# Nanobody substitutions against a HEPN domain-containing protein

The target is a HEPN domain-containing protein from Cyanophyceae: MTDDQKNLLEKARESLAAAELLFSHGYFSTAASRAYYAMFYIASAFVEGDGQSFSSHAAIISTFGRDFANRDRVPRHLHRYLLDAQTIRHQADYAPISNLSPELTRSLLQQAQEFIRPLARITPL

The starting nanobody, numbered sequentially along its chain, is: QVQLVETGGGLVQPGGSLRLSCTASGFTFSTGIMTWYRQAPGKQRELVAVIMSGSDTTNYTDSVRGRFTISRDNTKNMVYLQMNSLKPEDTAVYYCNVYNSSSWGQGTQVTVSS

All structures and outcomes here are computed predictions of the binding interface, not measurements.

## Leucine in place of Met52, alanine in place of Gly54

In the binder's CDR2, Met52 rests against target Asp84, Leu104, Ser107 and Gln111, while the Gly54 backbone hydrogen-bonds to target Asp84. This candidate ranks far worse than the starting design, which remains the current lead. No reliable pose emerges. Branching at 52 or lost backbone freedom at 54 could be responsible.

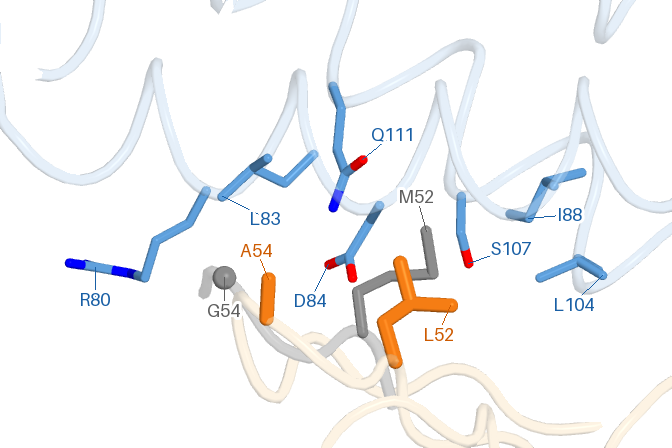
Leucine at 52 and alanine at 54 near target Asp84, Leu104 and Gln111, with old side chains gray, new ones orange and target residues blue. Here and below, any dashes link polar atoms that lie close in one sampled model; the text counts only contacts that most of the models share.

## Aspartate in place of Thr31, asparagine in place of Ser101

Thr31, in CDR1, lies against target Arg80; the binder's CDR3 Ser101 has no lasting contact. The pair is expected to enhance affinity, and both substitutions enter the current lead. Asp31 adds a salt bridge to Arg80, while Asn101 still makes no steady contact. Charge pairing is the likely benefit, although neither change is tried alone.

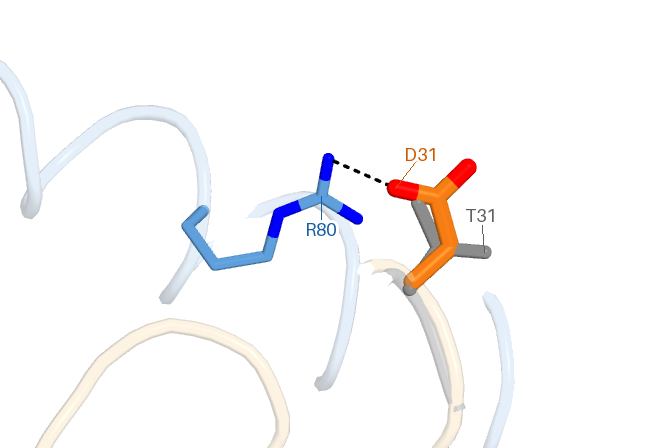
Aspartate at 31 beside target Arg80.

## Isoleucine in place of Met34

Met34 belongs to CDR1 and does not steadily touch the target. The modelled interaction gets weaker, so methionine stays. Ile34 makes no steady contact either, but the bridge from binder Asp31 to target Arg80 disappears, suggesting that position 34 helps set the loop's shape.

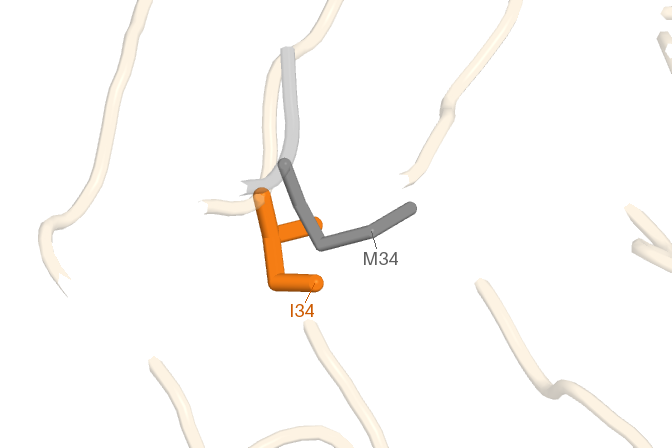
Isoleucine at 34, with no target residue close enough to draw.

## Threonine in place of Ser55, isoleucine in place of Asn59

Within CDR2, Ser55 grazes target Tyr81, while Asn59 lies against target Glu103 and Arg106 and hydrogen-bonds to target Ser107 and Gln110. The candidate comes out far behind in the prediction and is dropped. Its placement is uncertain. Isoleucine cannot reproduce the amide's hydrogen bonds, a plausible cause, though Thr55 may contribute.

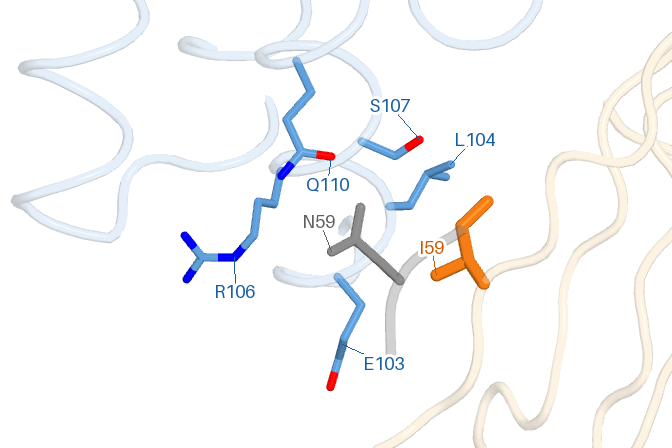
Isoleucine at 59 near target Glu103, Arg106, Ser107 and Gln110.

## Leucine in place of Met52, leucine in place of Tyr99

In the current lead, Met52 also reaches target Leu108, and CDR3 Tyr99 covers target Thr87, Ile88, Gln91, Leu100 and Leu104. This variant is predicted to bind more weakly and is set aside. Binder Leu52 loses target Leu104 and Leu108; binder Leu99 loses target Thr87 and Leu100. Although other binder residues pick up Thr87, the shorter side chains probably leave the hydrophobic surface less well covered.

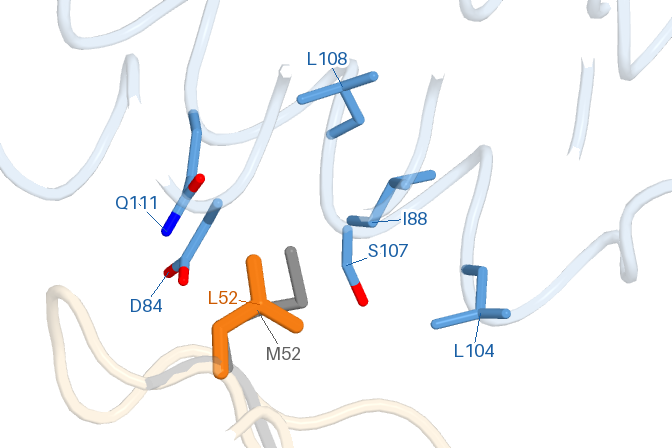
Leucine at 52 near target Asp84, Leu104, Leu108 and Gln111.

## Phenylalanine in place of Ile33, serine in place of Thr57

CDR1 Ile33 sits against target Asp84 and Ile88, and CDR2 Thr57 against target Ser107 and Gln111. A large drop in affinity is expected, so the current lead stands. The model finds no dependable binding arrangement. The ring may crowd position 33, while serine lacks threonine's methyl group for packing; their effects cannot be separated.

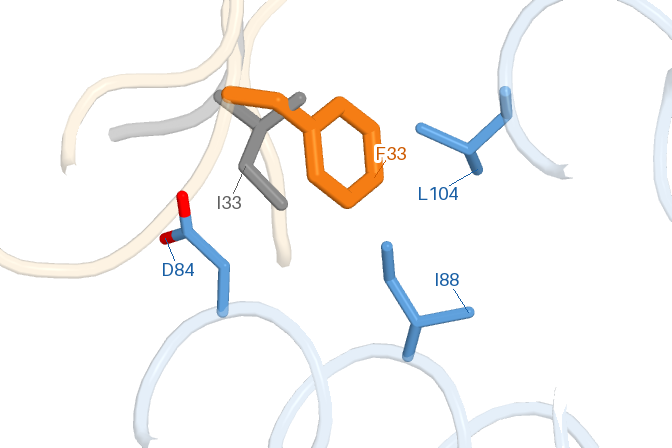
Phenylalanine at 33, overlaid on the earlier pose near target Asp84, Ile88 and Leu104.

## Phenylalanine in place of Tyr99, glutamine in place of Asn100

Tyr99 spans the target patch around Ile88 and Leu104, and the binder's neighbouring Asn100 leans on target Gln91. The modelled interaction gets stronger, and this candidate becomes the current lead. Phe99 keeps all of tyrosine's partners, so the hydroxyl appears dispensable. The longer Gln100 hydrogen-bonds to Gln91. Either substitution, or both, could supply the gain.

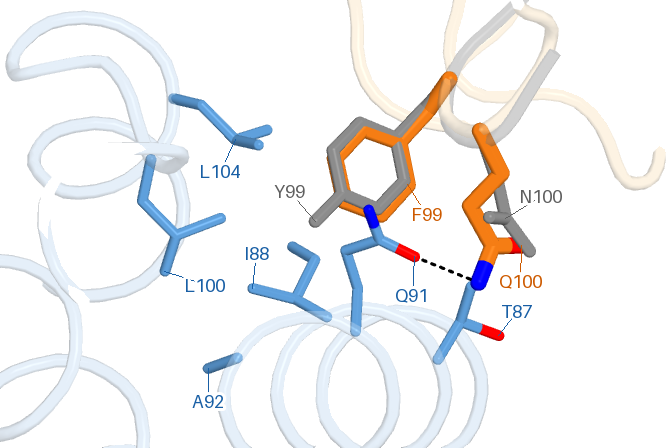
Phenylalanine at 99 and glutamine at 100 near target Ile88, Gln91, Leu100 and Leu104.

## Leucine in place of Asn59

Asn59 still hydrogen-bonds to target Ser107 and Gln110, beside target Glu103 and Arg106. Leucine ranks far worse and is not kept. This substitution alone leaves the complex without a trustworthy pose. Leucine is close to asparagine in size but nonpolar, which suggests that filling this space is not enough.

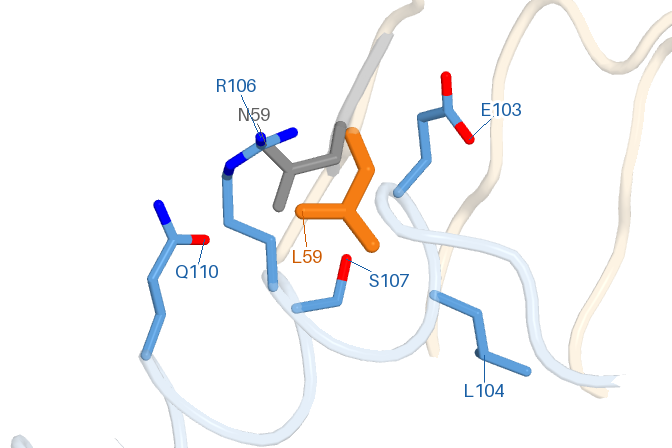
Leucine at 59, overlaid on the earlier pose near target Glu103, Arg106, Ser107 and Gln110.

## Glutamate in place of Gly54, serine in place of Asn59

Gly54 now just brushes target His77 and Arg80, while Asn59 holds its polar network. The prediction puts this pair far behind the current lead, which is retained. Glu54 meets target Tyr81, and binder Asp31 stops packing against Arg80. Ser59 hydrogen-bonds to the backbone of target Glu103 but loses target Arg106, Ser107 and Gln110. Serine is probably too short, though glutamate may share the blame.

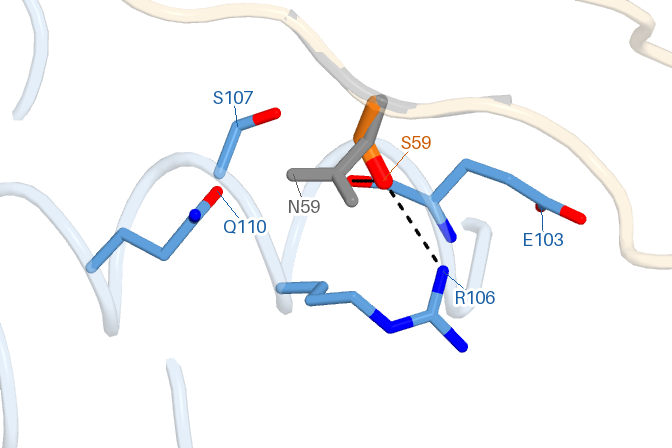
Serine at 59 near target Glu103, Arg106, Ser107 and Gln110.

## Lysine in place of Ser55

Here Ser55 rests on target Tyr81. Predicted affinity is essentially unchanged, and serine stays. Lys55 touches target His77 as well as Tyr81, so this position seems to have room for a long side chain without rewarding the extra contact.

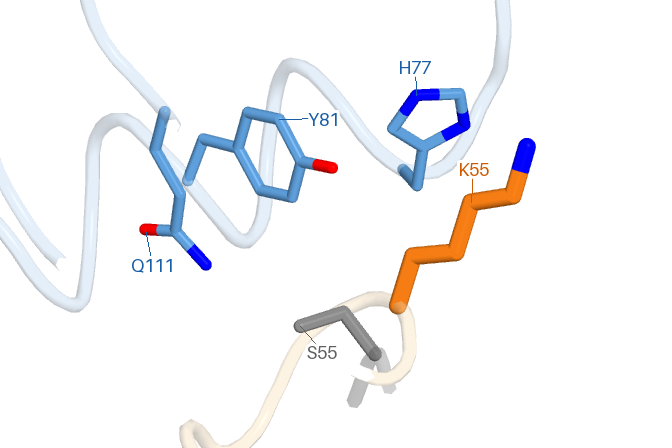
Lysine at 55 near target His77 and Tyr81.

## Serine in place of Asp31, glutamine in place of Asn59

Asp31 forms the salt bridge with target Arg80, and Asn59 bonds to target Ser107 and Gln110. The candidate is predicted to bind far more weakly and is discarded. No convincing pose is found. Serine gives up the charge, but the starting design docks without it, which casts suspicion on Gln59: its extra methylene may misplace the amide.

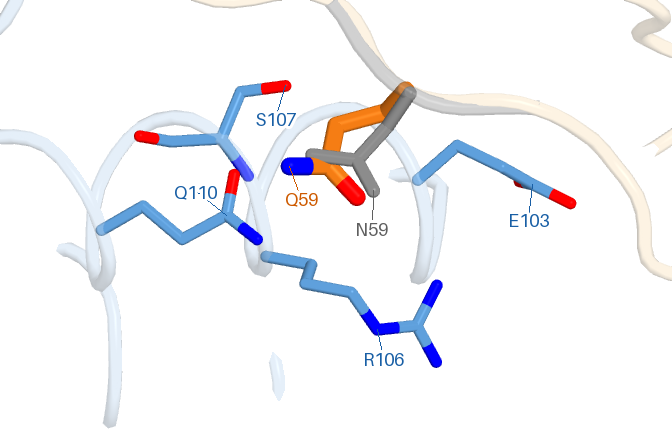
Glutamine at 59, overlaid on the earlier pose near target Glu103, Arg106, Ser107 and Gln110.

## Glycine in place of Ser55

Ser55's partner is again target Tyr81. Glycine comes out ahead in the prediction and joins the current lead. Gly55 has no steady contact, but binder Asp56 now settles against Tyr81. Elsewhere, binder Asp31 loses packing on target Arg80 while keeping the salt bridge, and framework Thr61 loses its hydrogen bond to target Glu103. Glycine's flexibility may let CDR2 fit better.

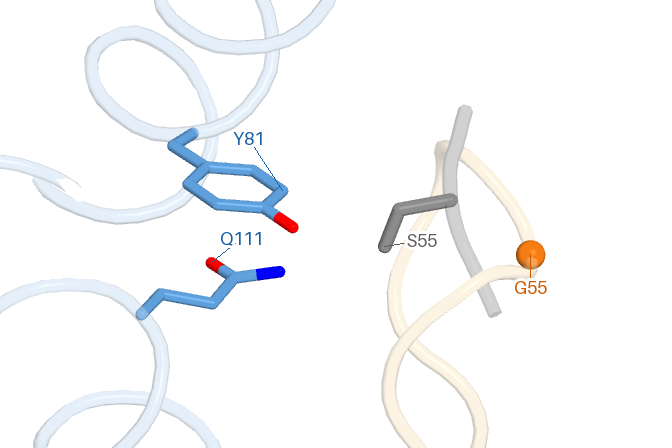
Glycine at 55 near target Tyr81 and Gln111.

## Leucine in place of Gly54

In the current lead, Gly54 only skims target Arg80 and Asp84. The candidate ranks about level, so glycine is retained. Leu54 lies against target His77, Arg80 and Tyr81. Bulk evidently fits here, at least beside Gly55, but the new packing may be offset by lost loop freedom.

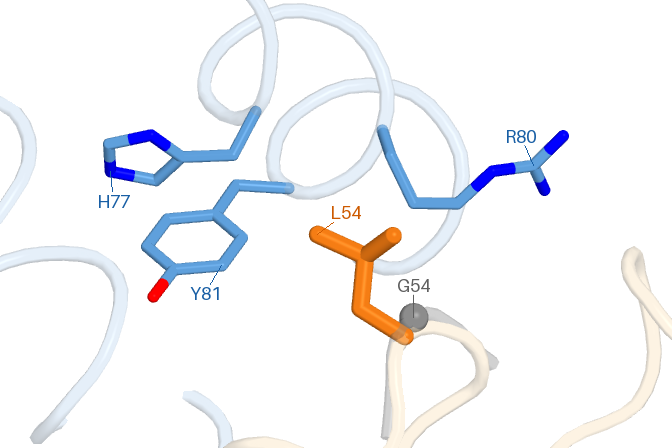
Leucine at 54 near target His77, Arg80 and Tyr81.

## Valine in place of Ile33

Ile33 touches target Asp84 and Ile88. Valine is expected to reduce affinity and is not carried forward. One carbon smaller, it keeps Asp84 but no longer reaches Ile88, so that hydrophobic contact probably matters.

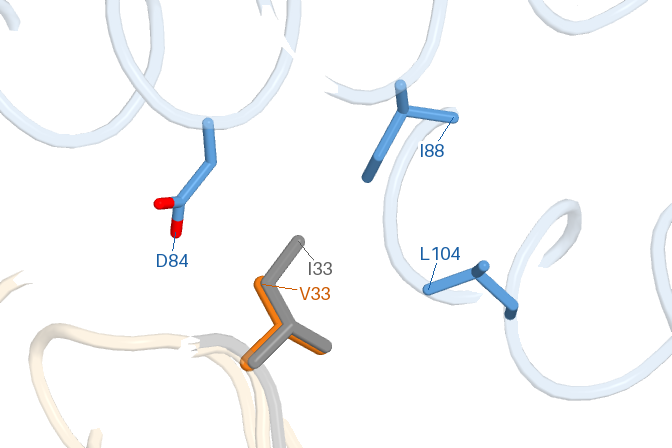
Valine at 33 near target Asp84, Ile88 and Leu104.

## Glutamate in place of Gly54, glutamine in place of Thr57

Gly54 lies lightly against target Arg80 and Asp84; Thr57 contacts target Ser107 and hydrogen-bonds to target Gln111. The modelled interaction gets much weaker, and neither substitution is kept. Glu54 meets target His77, Arg80 and Tyr81, while Gln57 leaves Ser107 and shifts its hydrogen bond to target Glu114. Binder Asp56 ends up near the like-charged Glu114, and binder Met52 loses Asp84. Repulsion and a displaced loop may outweigh the new contacts.

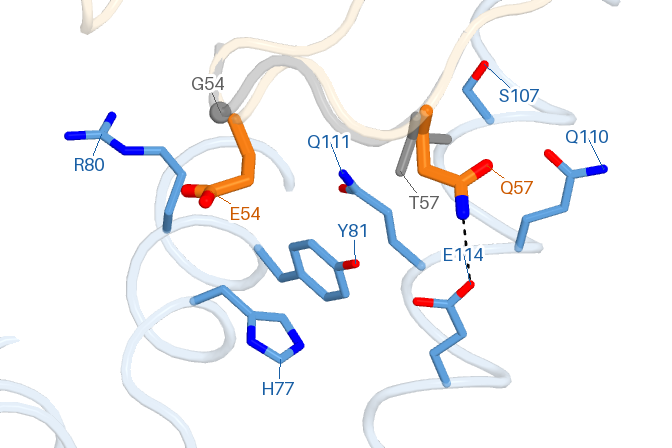
Glutamate at 54 and glutamine at 57 near target His77, Arg80, Tyr81, Gln111 and Glu114.

## Tyrosine in place of Met52

Met52 nestles among target Asp84, Leu104, Ser107 and Gln111. Tyrosine ranks far worse, leaving the current lead unchanged. It reaches target Ile88 and Leu108 and hydrogen-bonds to the backbone of Leu104 and Leu108. Despite some further gains nearby, binder Val50, Asp56 and Asn59 lose their packing on target Glu103, Tyr81 and Arg106, respectively. The rigid ring likely gains its contacts by unseating its neighbours.

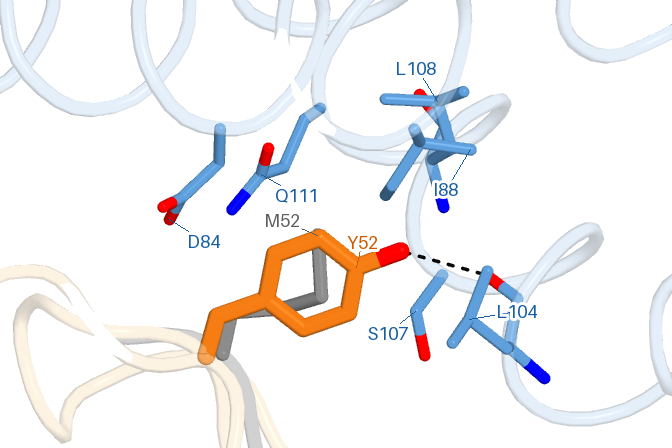
Tyrosine at 52 near target Asp84, Ile88, Leu104 and Leu108.

## Glycine in place of Ser30, serine in place of Thr58

CDR1 Ser30 brushes target Arg80, and CDR2 Thr58 grazes target Ser107 and Gln110. The prediction shows no real difference, and the current lead stays. Gly30 makes a backbone hydrogen bond to Arg80, while Ser58 remains marginal. Both side chains appear to be peripheral.

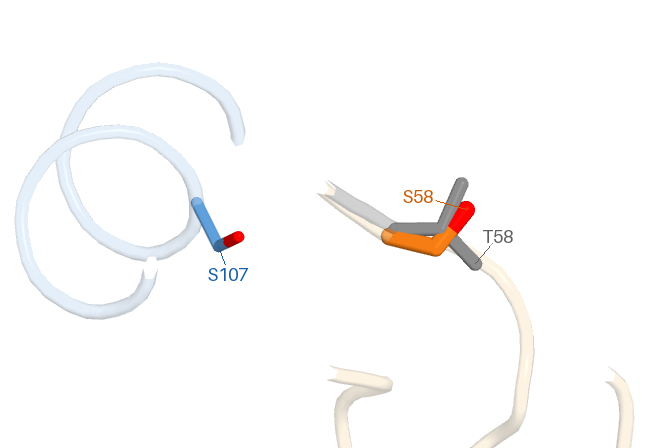
Serine at 58 near target Ser107.

## Arginine in place of Ser53, lysine in place of Thr57

CDR2 Ser53 hydrogen-bonds to target Arg80 and Asp84, engaging the latter through its backbone too. Thr57 sits against target Ser107 and Gln111. Together the substitutions are expected to reduce affinity sharply, and they are dropped. The complex has no well-defined pose. Long cationic side chains may not fit these close contacts, and Arg53 could also repel Arg80.

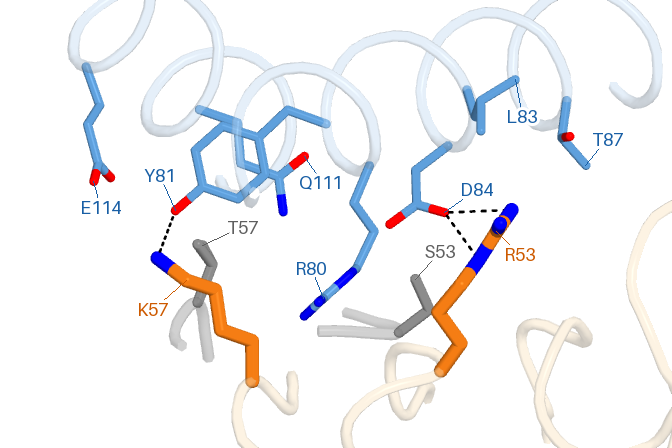
Arginine at 53 and lysine at 57 near target Arg80, Asp84 and Gln111.

## Serine in place of Thr57, isoleucine in place of Phe99

Thr57 contacts target Ser107 and bonds to target Gln111, while Phe99 covers target Thr87, Ile88, Gln91, Leu100 and Leu104. This candidate falls far behind in the prediction and is not adopted. Ser57 makes only glancing contact, and Ile99 retains just Gln91 and Leu104. Binder Met52 shifts from Leu104 to Ile88, and binder Gln100 loses its hydrogen bond to Gln91. Shrinking both side chains probably loosens the interface.

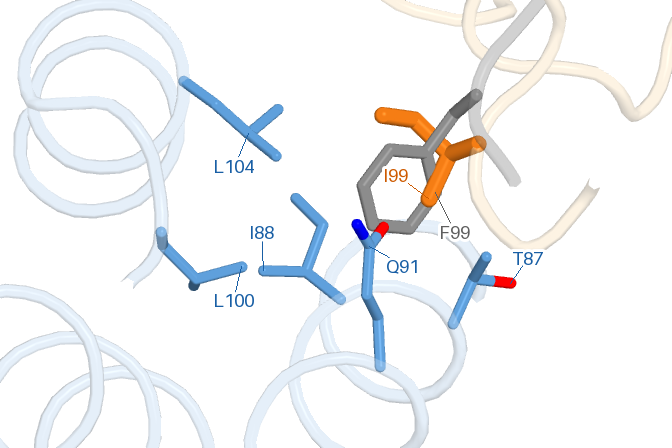
Isoleucine at 99 near target Thr87, Ile88, Gln91, Leu100 and Leu104.

## The final design and the target's preferences

The best design overall carries Asp31, Gly55, Phe99, Gln100 and Asn101: QVQLVETGGGLVQPGGSLRLSCTASGFTFSDGIMTWYRQAPGKQRELVAVIMSGGDTTNYTDSVRGRFTISRDNTKNMVYLQMNSLKPEDTAVYYCNVFQNSSWGQGTQVTVSS

It ranks far better than the starting nanobody, and its interface is predicted with confidence.

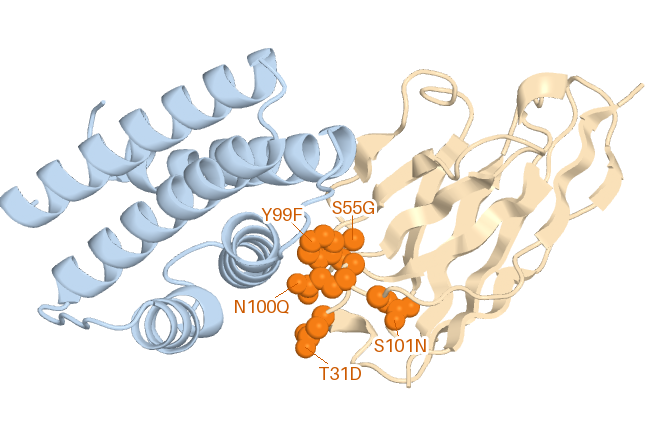
The final complex, with the target pale blue, the binder pale orange and side chains that differ from the start as orange spheres.

The predictions favor close hydrophobic coverage of the target's helical surface around Ile88 and Leu104. On the binder, that means an aromatic ring at 99, isoleucine at 33 and flexible methionine at 52, supported by Val50.

Around this patch, they favor precisely sized polar groups. Binder Asn59 bonds to target Ser107 and Gln110, and every candidate replacing it ranks far worse. Binder Ser53 engages target Arg80 and Asp84, and Thr57 engages target Gln111, although these two are only ever changed alongside other positions. An acidic residue at 31 complements target Arg80, and glutamine at 100 reaches target Gln91. Glycine is preferred at 55, with binder Asp56 meeting target Tyr81, and Met34 is worth keeping despite its lack of direct contact.

The predictions argue against shortening the hydrophobic side chains, placing a ring at 52, or putting nonpolar residues at 59, and combinations with long side chains at 53 or 57 fare poorly. Extra contacts from positions 54 and 55 bring no predicted gain in themselves.